# Shaping a nanobody against an actinomycete ABM domain protein

The surface we are looking at had two parts: a helical stretch carrying both hydrophobic and positively charged side chains and, just past a short loop, a β-strand. It belonged to our target, an ABM domain-containing protein from Actinomycetes, and the binder covering it was a 120-residue nanobody.

The target, possibly one domain of the full protein: MPTPQPTPPTKTQPAPPPEASSGSSVFRVLLRMQIHSGMEQEFEQTWFQVGQAVTDHPANLGQWLARSQEEEGVYYIVSDWADEQRFREFEHSQGHLAHRTRLHPFRSGGTMTTMQVVYAMTGTGTDPR

The starting nanobody: QVQLVESGGGLVQAGGSLRLSCAASGFTFHIYYMGWYRQAPGKQRELVAAISSNGGTVYADFVEGRFTISRGNAKNTVYLQMNSLSVEDTAVYYCATEKLLEFETSRIYWGQGTQVTVSS

Co-folded model of the target and the binder:
Amino acid sequence: MPTPQPTPPTKTQPAPPPEASSGSSVFRVLLRMQIHSGMEQEFEQTWFQVGQAVTDHPANLGQWLARSQEEEGVYYIVSDWADEQRFREFEHSQGHLAHRTRLHPFRSGGTMTTMQVVYAMTGTGTDPR
Amino acid sequence: QVQLVESGGGLVQAGGSLRLSCAASGFTFHIYYMGWYRQAPGKQRELVAAISSNGGTVYADFVEGRFTISRGNAKNTVYLQMNSLSVEDTAVYYCATEKLLEFETSRIYWGQGTQVTVSS
């Protein structure tokens, strides 16, 4: 049975620098979801409003919401965690239930891919905003 | 195949109570969360309450302590006890769950809905 296709790490959302002193790497969760046509703006606003449940967790290192440029109505969420165990514990928590269920009306389903960040490189770009 | 069937809706006077039930089949009920949602005419569908496999609950702010979600794992059924109903609670009520599929994908399943009408 085929696994979800692997993707090279670091393509869409750069990870924070690795924890060089600990040797630990970032555990990354990538969610892909189709948003119902016409609900994109409300979805984005709701995601931002409810995202505190995720970022308040002491093991969450950050998260990002991105709109696909290639697929109409498709969004990606990147959520970075200190380790897999803390993420899996969050997955079963009331904070995750509250976050996930409030977003259900906007989407038909989704996929989740998990990965360990192997390398992170900090860019040196100084381009204007 | 996943089936969710709501029941228990009807007409009730303001201040009254109703108990909704959602009978579930076609999946391993006790390991999935269940949710109740509602949709009034011309409004978007919104969360009312959800319950995790371990019994943890969340409620929308507008519930204000009036509703209680519960689950009977032996009966594959989720319930919504609604007390102190007001006209603003008039809507079609749906139960839903998100089931994991192969290849780390998921799908959200909805019931057909049950009408709740609160008269003043």

Nothing here was measured, and every structure and effect on binding is a prediction. Residues are numbered sequentially along each chain, not by an antibody scheme. Each mutant was made from, and compared with, the working design, meaning the best one up to that point.

## E104N

We begin in the nanobody's CDR3, where Glu104 made a backbone-to-backbone hydrogen bond with target Met112. With asparagine there, predicted binding was stronger, and E104N was carried forward. The backbone bond remained, so the contacts did not explain the gain, though a shorter, neutral side chain may have suited the strand's edge.

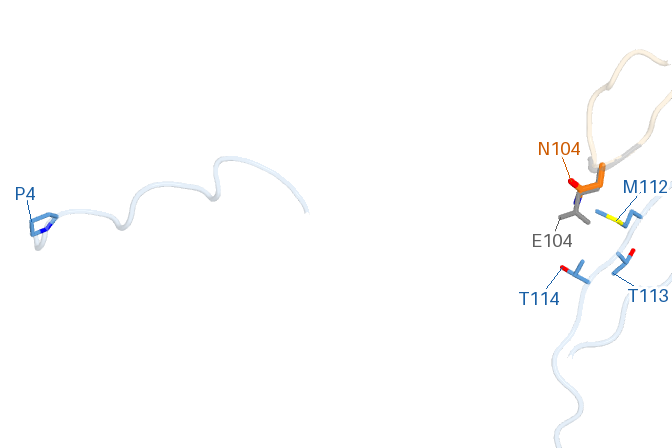
E104N near target Met112, Thr113 and Thr114, with the old side chain gray, the new one orange and target residues blue. These views use one predicted model apiece and draw its polar contacts as dashes; some don't hold up in repeat predictions, and the text doesn't count them.

## A50I

Next, isoleucine replaced Ala50 in CDR2, whose methyl group rested against target Leu97 and Thr101. This mutant was far less likely to bind, by the model, and alanine stayed. No reliable complex emerged, perhaps because a bulky, branched side chain could not fit so close to the helix.

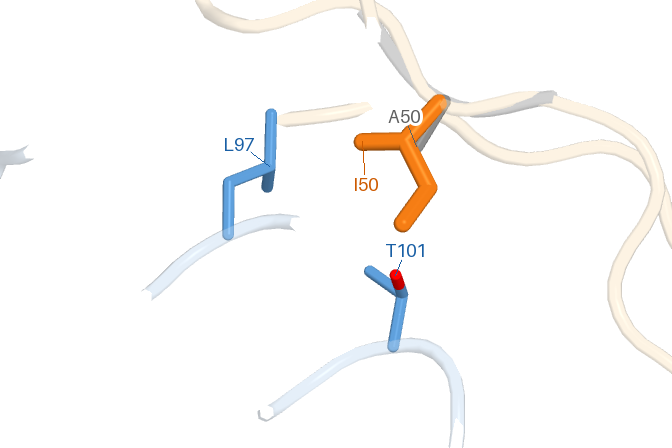
A50I laid onto the earlier design's pose, beside target Leu97 and Thr101.

## S106P

Ser106 in CDR3 hydrogen-bonded to the backbone of target Gly110 through both its own backbone and its hydroxyl. Changing it to proline made predicted binding much weaker, and the mutation was dropped. The nanobody could no longer be placed with confidence. Proline has neither a backbone NH nor a hydroxyl, which probably spoiled the pairing with the strand.

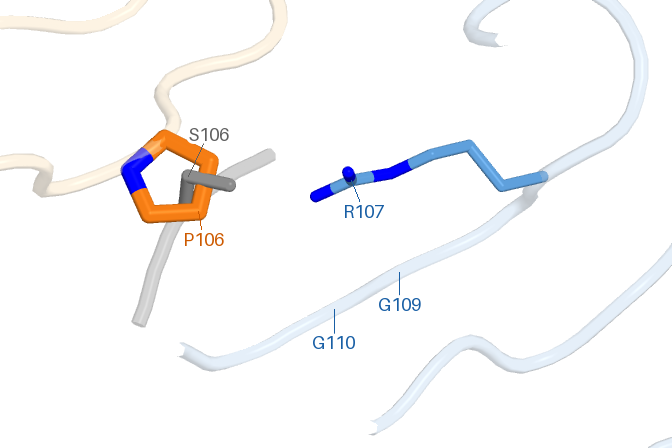
S106P with target Arg107, Gly109 and Gly110.

## I108H

Further along CDR3, histidine replaced Ile108, which lay against target His104, Arg107 and Ser108 and shared a backbone hydrogen bond with that serine. By the model, binding became far less likely, so isoleucine remained. The pose was too uncertain to read, but a rigid, polar ring may have fitted poorly where an aliphatic group had nestled.

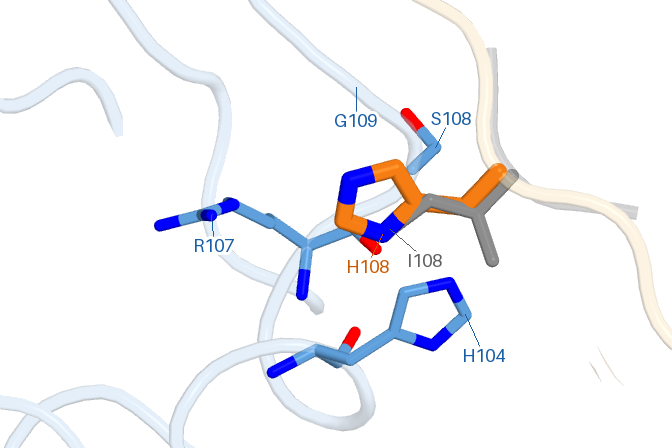
I108H among target His104, Arg107 and Ser108.

## T57N

Thr57 in CDR2, which used its backbone to hydrogen-bond with target Gln94, became asparagine. Predicted binding was about the same, and the working design kept threonine. The bond survived, as one might expect of a backbone contact. Elsewhere, binder Glu98 lost its salt bridge to target Arg100 at no evident cost.

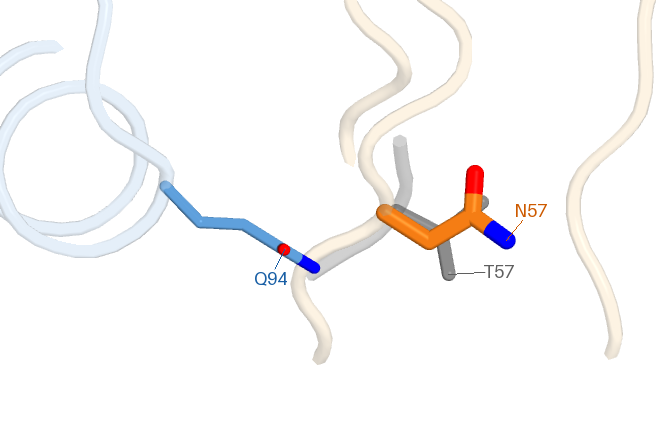
T57N beside target Gln94.

## N104V

Back in CDR3, valine took the place of Asn104, the backbone partner of target Met112. Predicted binding weakened, and asparagine was retained. Valine preserved the backbone bond and even added packing against that methionine, while binder Gln44 lost touch with target Met39. The cause was unclear, but extra hydrophobic contact was no guarantee of improvement.

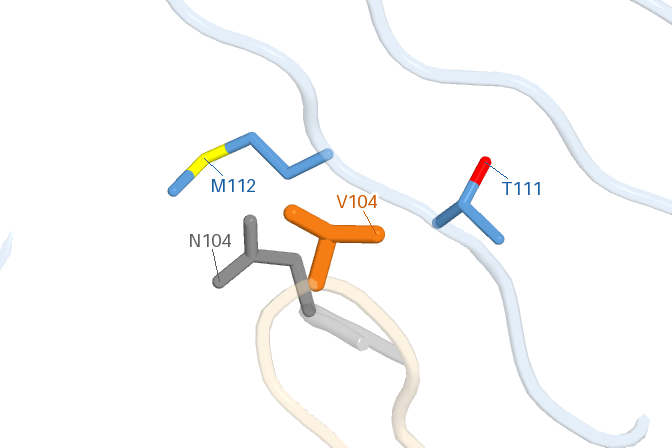
N104V next to target Thr111 and Met112.

## E98I

Glu98 in CDR3 formed salt bridges with target Arg100 and Arg107 and a hydrogen bond with target His104. Substituting isoleucine left the nanobody much less likely to bind, by the model, and the mutant was set aside. There was no trustworthy pose to inspect. Presumably this basic patch needed a polar, negatively charged partner, which a hydrocarbon could not supply.

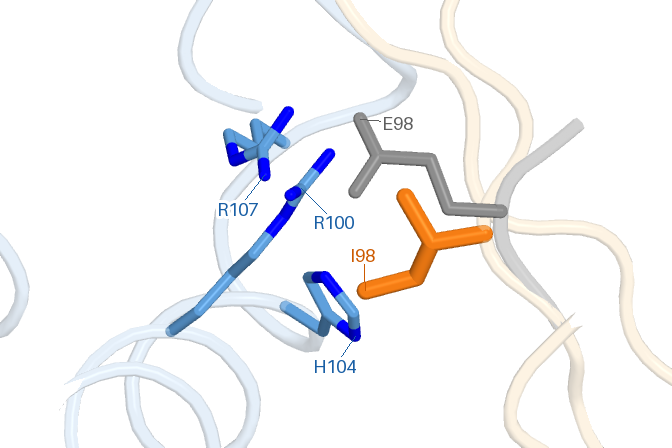
E98I laid onto the earlier design's pose, with target Arg100, His104 and Arg107.

## S106Q

Glutamine was then tried in place of binder Ser106, whose backbone and hydroxyl both held target Gly110. The result was weaker predicted binding, so serine stayed. The backbone bond persisted, but the side-chain bond disappeared. Binder Thr105 also parted from target Thr111, and binder Ile108 from target Ser108, suggesting that the longer side chain disturbed its neighbours' fit along the strand.

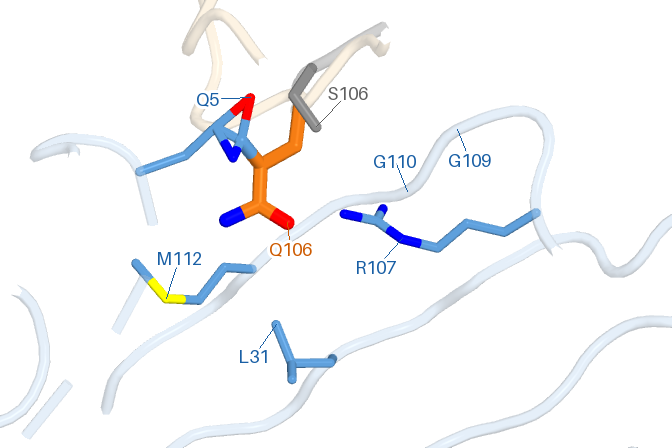
S106Q with nearby target residues, including Arg107, Gly109, Gly110 and Met112.

## T105S

Thr105 in CDR3 leaned on target Thr111, and mutation to serine removed its methyl group. The mutant was about as likely to bind, by the model, and was not adopted. Serine made the same contact, so the methyl apparently contributed little.

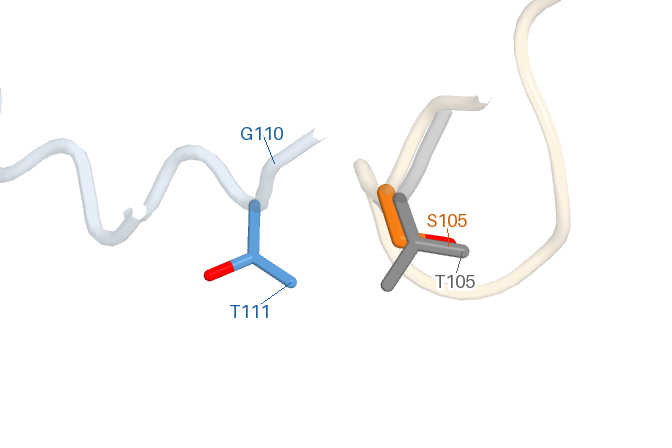
T105S alongside target Gly110 and Thr111.

## I108S

Serine also replaced binder Ile108, which had covered target His104, Arg107 and Ser108. Predicted binding was weaker, and the working design was unchanged. The new serine kept the backbone bond and packing with target Ser108 and hydrogen-bonded to the backbone of target Arg107, but no longer packed against that arginine or the histidine. Binder Tyr33, Gln44 and Ala50 lost packing too. The added hydrogen bond seemingly could not make up for the missing nonpolar surface.

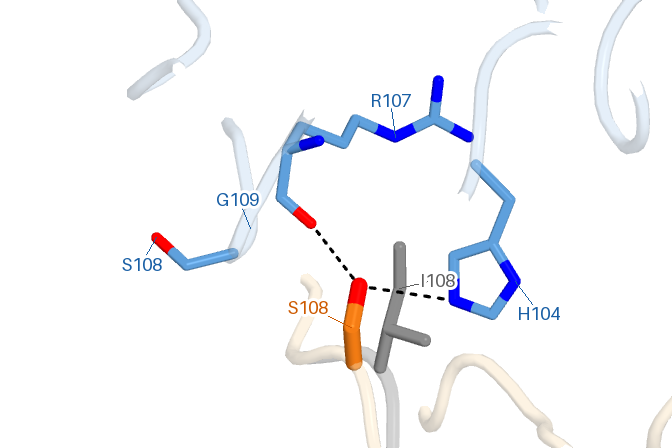
I108S with target His104, Arg107, Ser108 and Gly109.

## Y33D

Now to CDR1, where Tyr33 spread across target Leu97, Arg100, Thr101 and His104 and hydrogen-bonded to the histidine. When it became aspartate, predicted binding was far stronger, and Y33D joined E104N in the working design. Asp33 still touched target Leu97 and formed a salt bridge with target Arg100, giving up the ring's other contacts. A well-placed negative charge was probably worth more here than broad aromatic coverage.

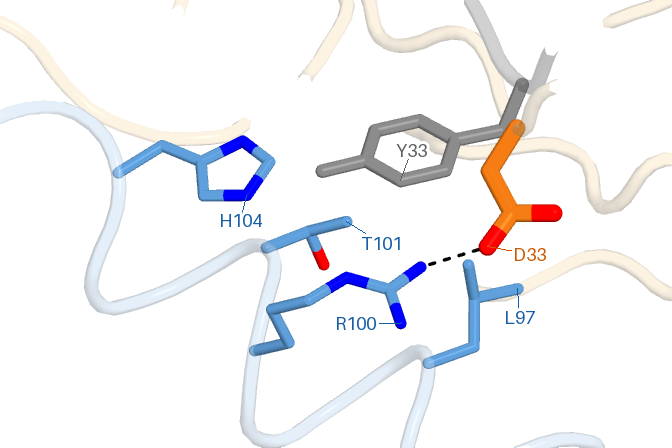
Y33D facing target Leu97, Arg100, Thr101 and His104.

## N54E

Asn54 in CDR2, which only grazed target His92, was changed to glutamate. Predicted binding hardly moved, and asparagine stayed. The glutamate found no lasting partner on the target, suggesting that negative charge offered little unless it reached a complementary group.

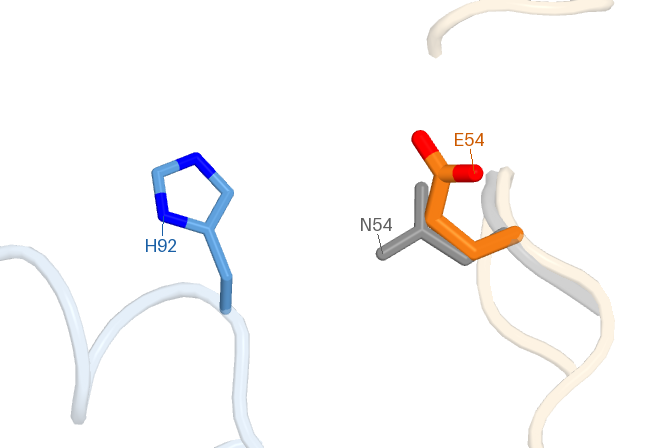
N54E near target His92.

## V58L

Leucine lengthened the side chain at Val58 in CDR2, which by then sat against target Gln94, Leu97 and Ala98. By the model, binding was about equally likely, so valine was kept. Leucine contacted target Leu97 and Ala98 but not Gln94. Either aliphatic residue seemed adequate for this part of the helix.

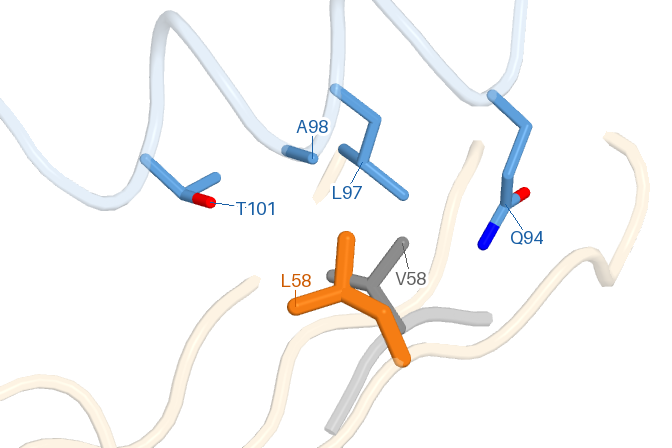
V58L with target Gln94, Leu97, Ala98 and Thr101.

## A50L

Binder Ala50, still tucked against target Leu97 and Thr101, was mutated to leucine. Much weaker predicted binding followed, and the mutation was discarded. Leucine reached the same residues, and some new packing appeared elsewhere. However, binder Tyr37 and Glu98 lost their hydrogen bonds to target His104, and binder Val58 came off target Leu97. As with isoleucine, bulk here probably kept the surrounding residues from seating properly.

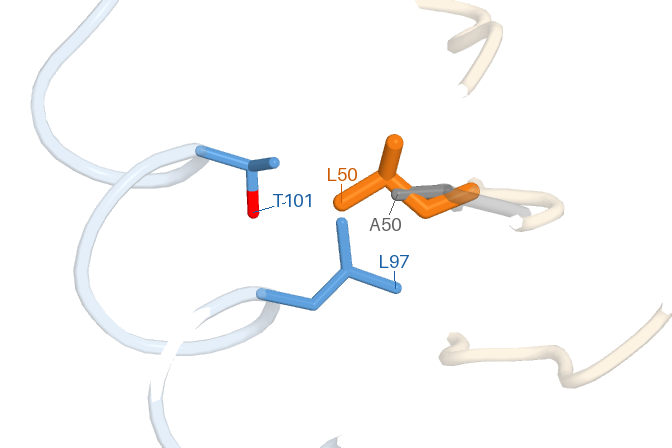
A50L against target Leu97 and Thr101.

## E102T

Glu102 in CDR3 had no persistent contact with the target. Exchanging it for threonine made the nanobody more likely to bind, by the model, and E102T entered the working design. Threonine made no stable contact either, but binder Asn104 gained a hydrogen bond to the backbone of target Met112. Meanwhile, binder Val58 left target Gln94, and binder Glu98 lost its salt bridge to target Arg100. The benefit may have been indirect, arising from how the loop settled.

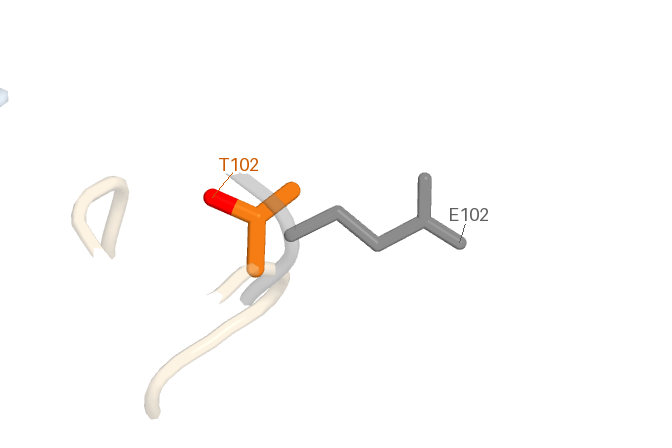
E102T, with no target residue close enough to be drawn.

## S106G

Glycine stripped the side chain from binder Ser106, which was still bonded to target Gly110 through backbone and hydroxyl. Predicted binding was far weaker, and serine remained. The backbone bond to that target glycine held, but the nanobody shifted, and the hydrogen bonds from binder Asn104 to target Met112 and from binder Ile108 to target Ser108 broke. Losing the hydroxyl while adding flexibility likely loosened the whole paired segment.

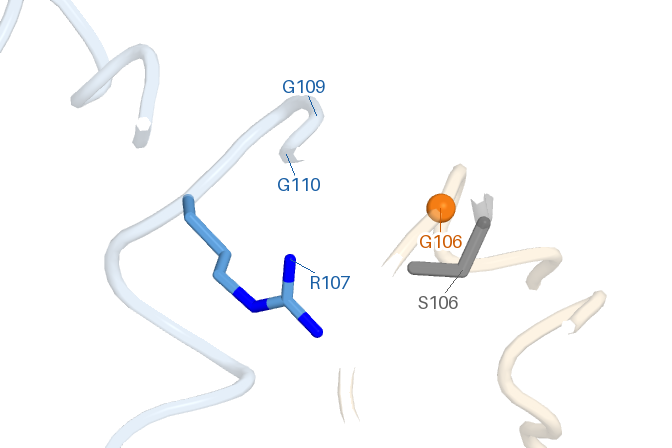
S106G beside target Arg107, Gly109 and Gly110.

## A50P

Proline was placed at binder position 50, where alanine met target Leu97 and Thr101. Predicted binding was essentially unchanged, and the working design retained alanine. Proline kept those contacts. The same hydrogen bonds and packing were lost as with A50L, but binder Glu98 regained its salt bridge to target Arg100 and pressed against target His104. Those losses alone therefore could not explain leucine's penalty, and proline's compact ring may simply have fitted better.

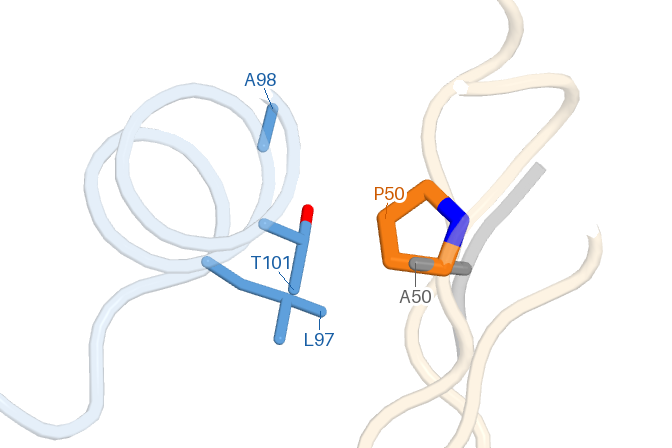
A50P with target Leu97, Ala98 and Thr101.

## E98L

Leucine replaced binder Glu98, which at this stage had a hydrogen bond to target His104 and a salt bridge to target Arg107. The model rated this mutant far less likely to bind, and glutamate stayed. As with isoleucine, no dependable arrangement of the complex appeared, supporting the inference that the carboxylate mattered.

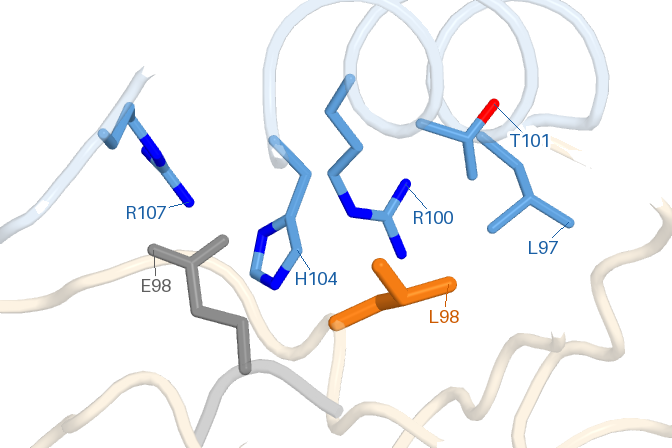
E98L with surrounding target residues, including Arg100, His104 and Arg107.

## Y33D, E102T and E104N together

The best design overall carried Y33D, E102T and E104N. Its predicted binding was far stronger than that of the starting nanobody, and its interface was modelled with confidence.

Its sequence: QVQLVESGGGLVQAGGSLRLSCAASGFTFHIYDMGWYRQAPGKQRELVAAISSNGGTVYADFVEGRFTISRGNAKNTVYLQMNSLSVEDTAVYYCATEKLLTFNTSRIYWGQGTQVTVSS

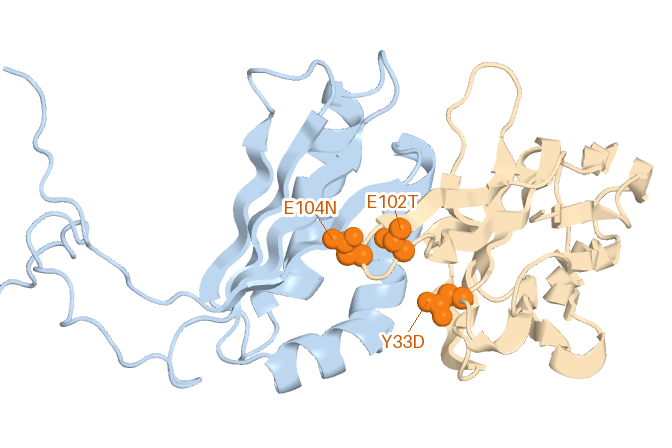
The whole final complex, with the target pale blue, the binder pale orange and the side chains that differ from the start as orange spheres.

So what did this target want from a binder? On the helix and adjoining loop, the predictions favored acidic residues facing arginines: binder Asp33 opposite target Arg100, and binder Glu98 opposite target Arg107 and His104. Against target Leu97 and Thr101, they favored a compact residue at binder position 50, alanine or proline, with valine or leucine nearby at 58. Framework residues Tyr37, Gln44, Leu47 and Trp110 added contacts, though none was varied.

Along the strand, the predictions favored CDR3 backbone pairing with target Ser108, Gly110 and Met112, supported by neutral, polar asparagine at binder position 104, serine's small hydroxyl at 106 and aliphatic isoleucine at 108. Threonine was preferred to glutamate at binder position 102, while 54, 57 and 105 tolerated the mutations tried.

The things to avoid in the binder, by the model, were large aliphatic side chains at 50, hydrophobic replacements for Glu98, valine at 104, histidine or serine at 108, and proline, glycine or glutamine in place of Ser106.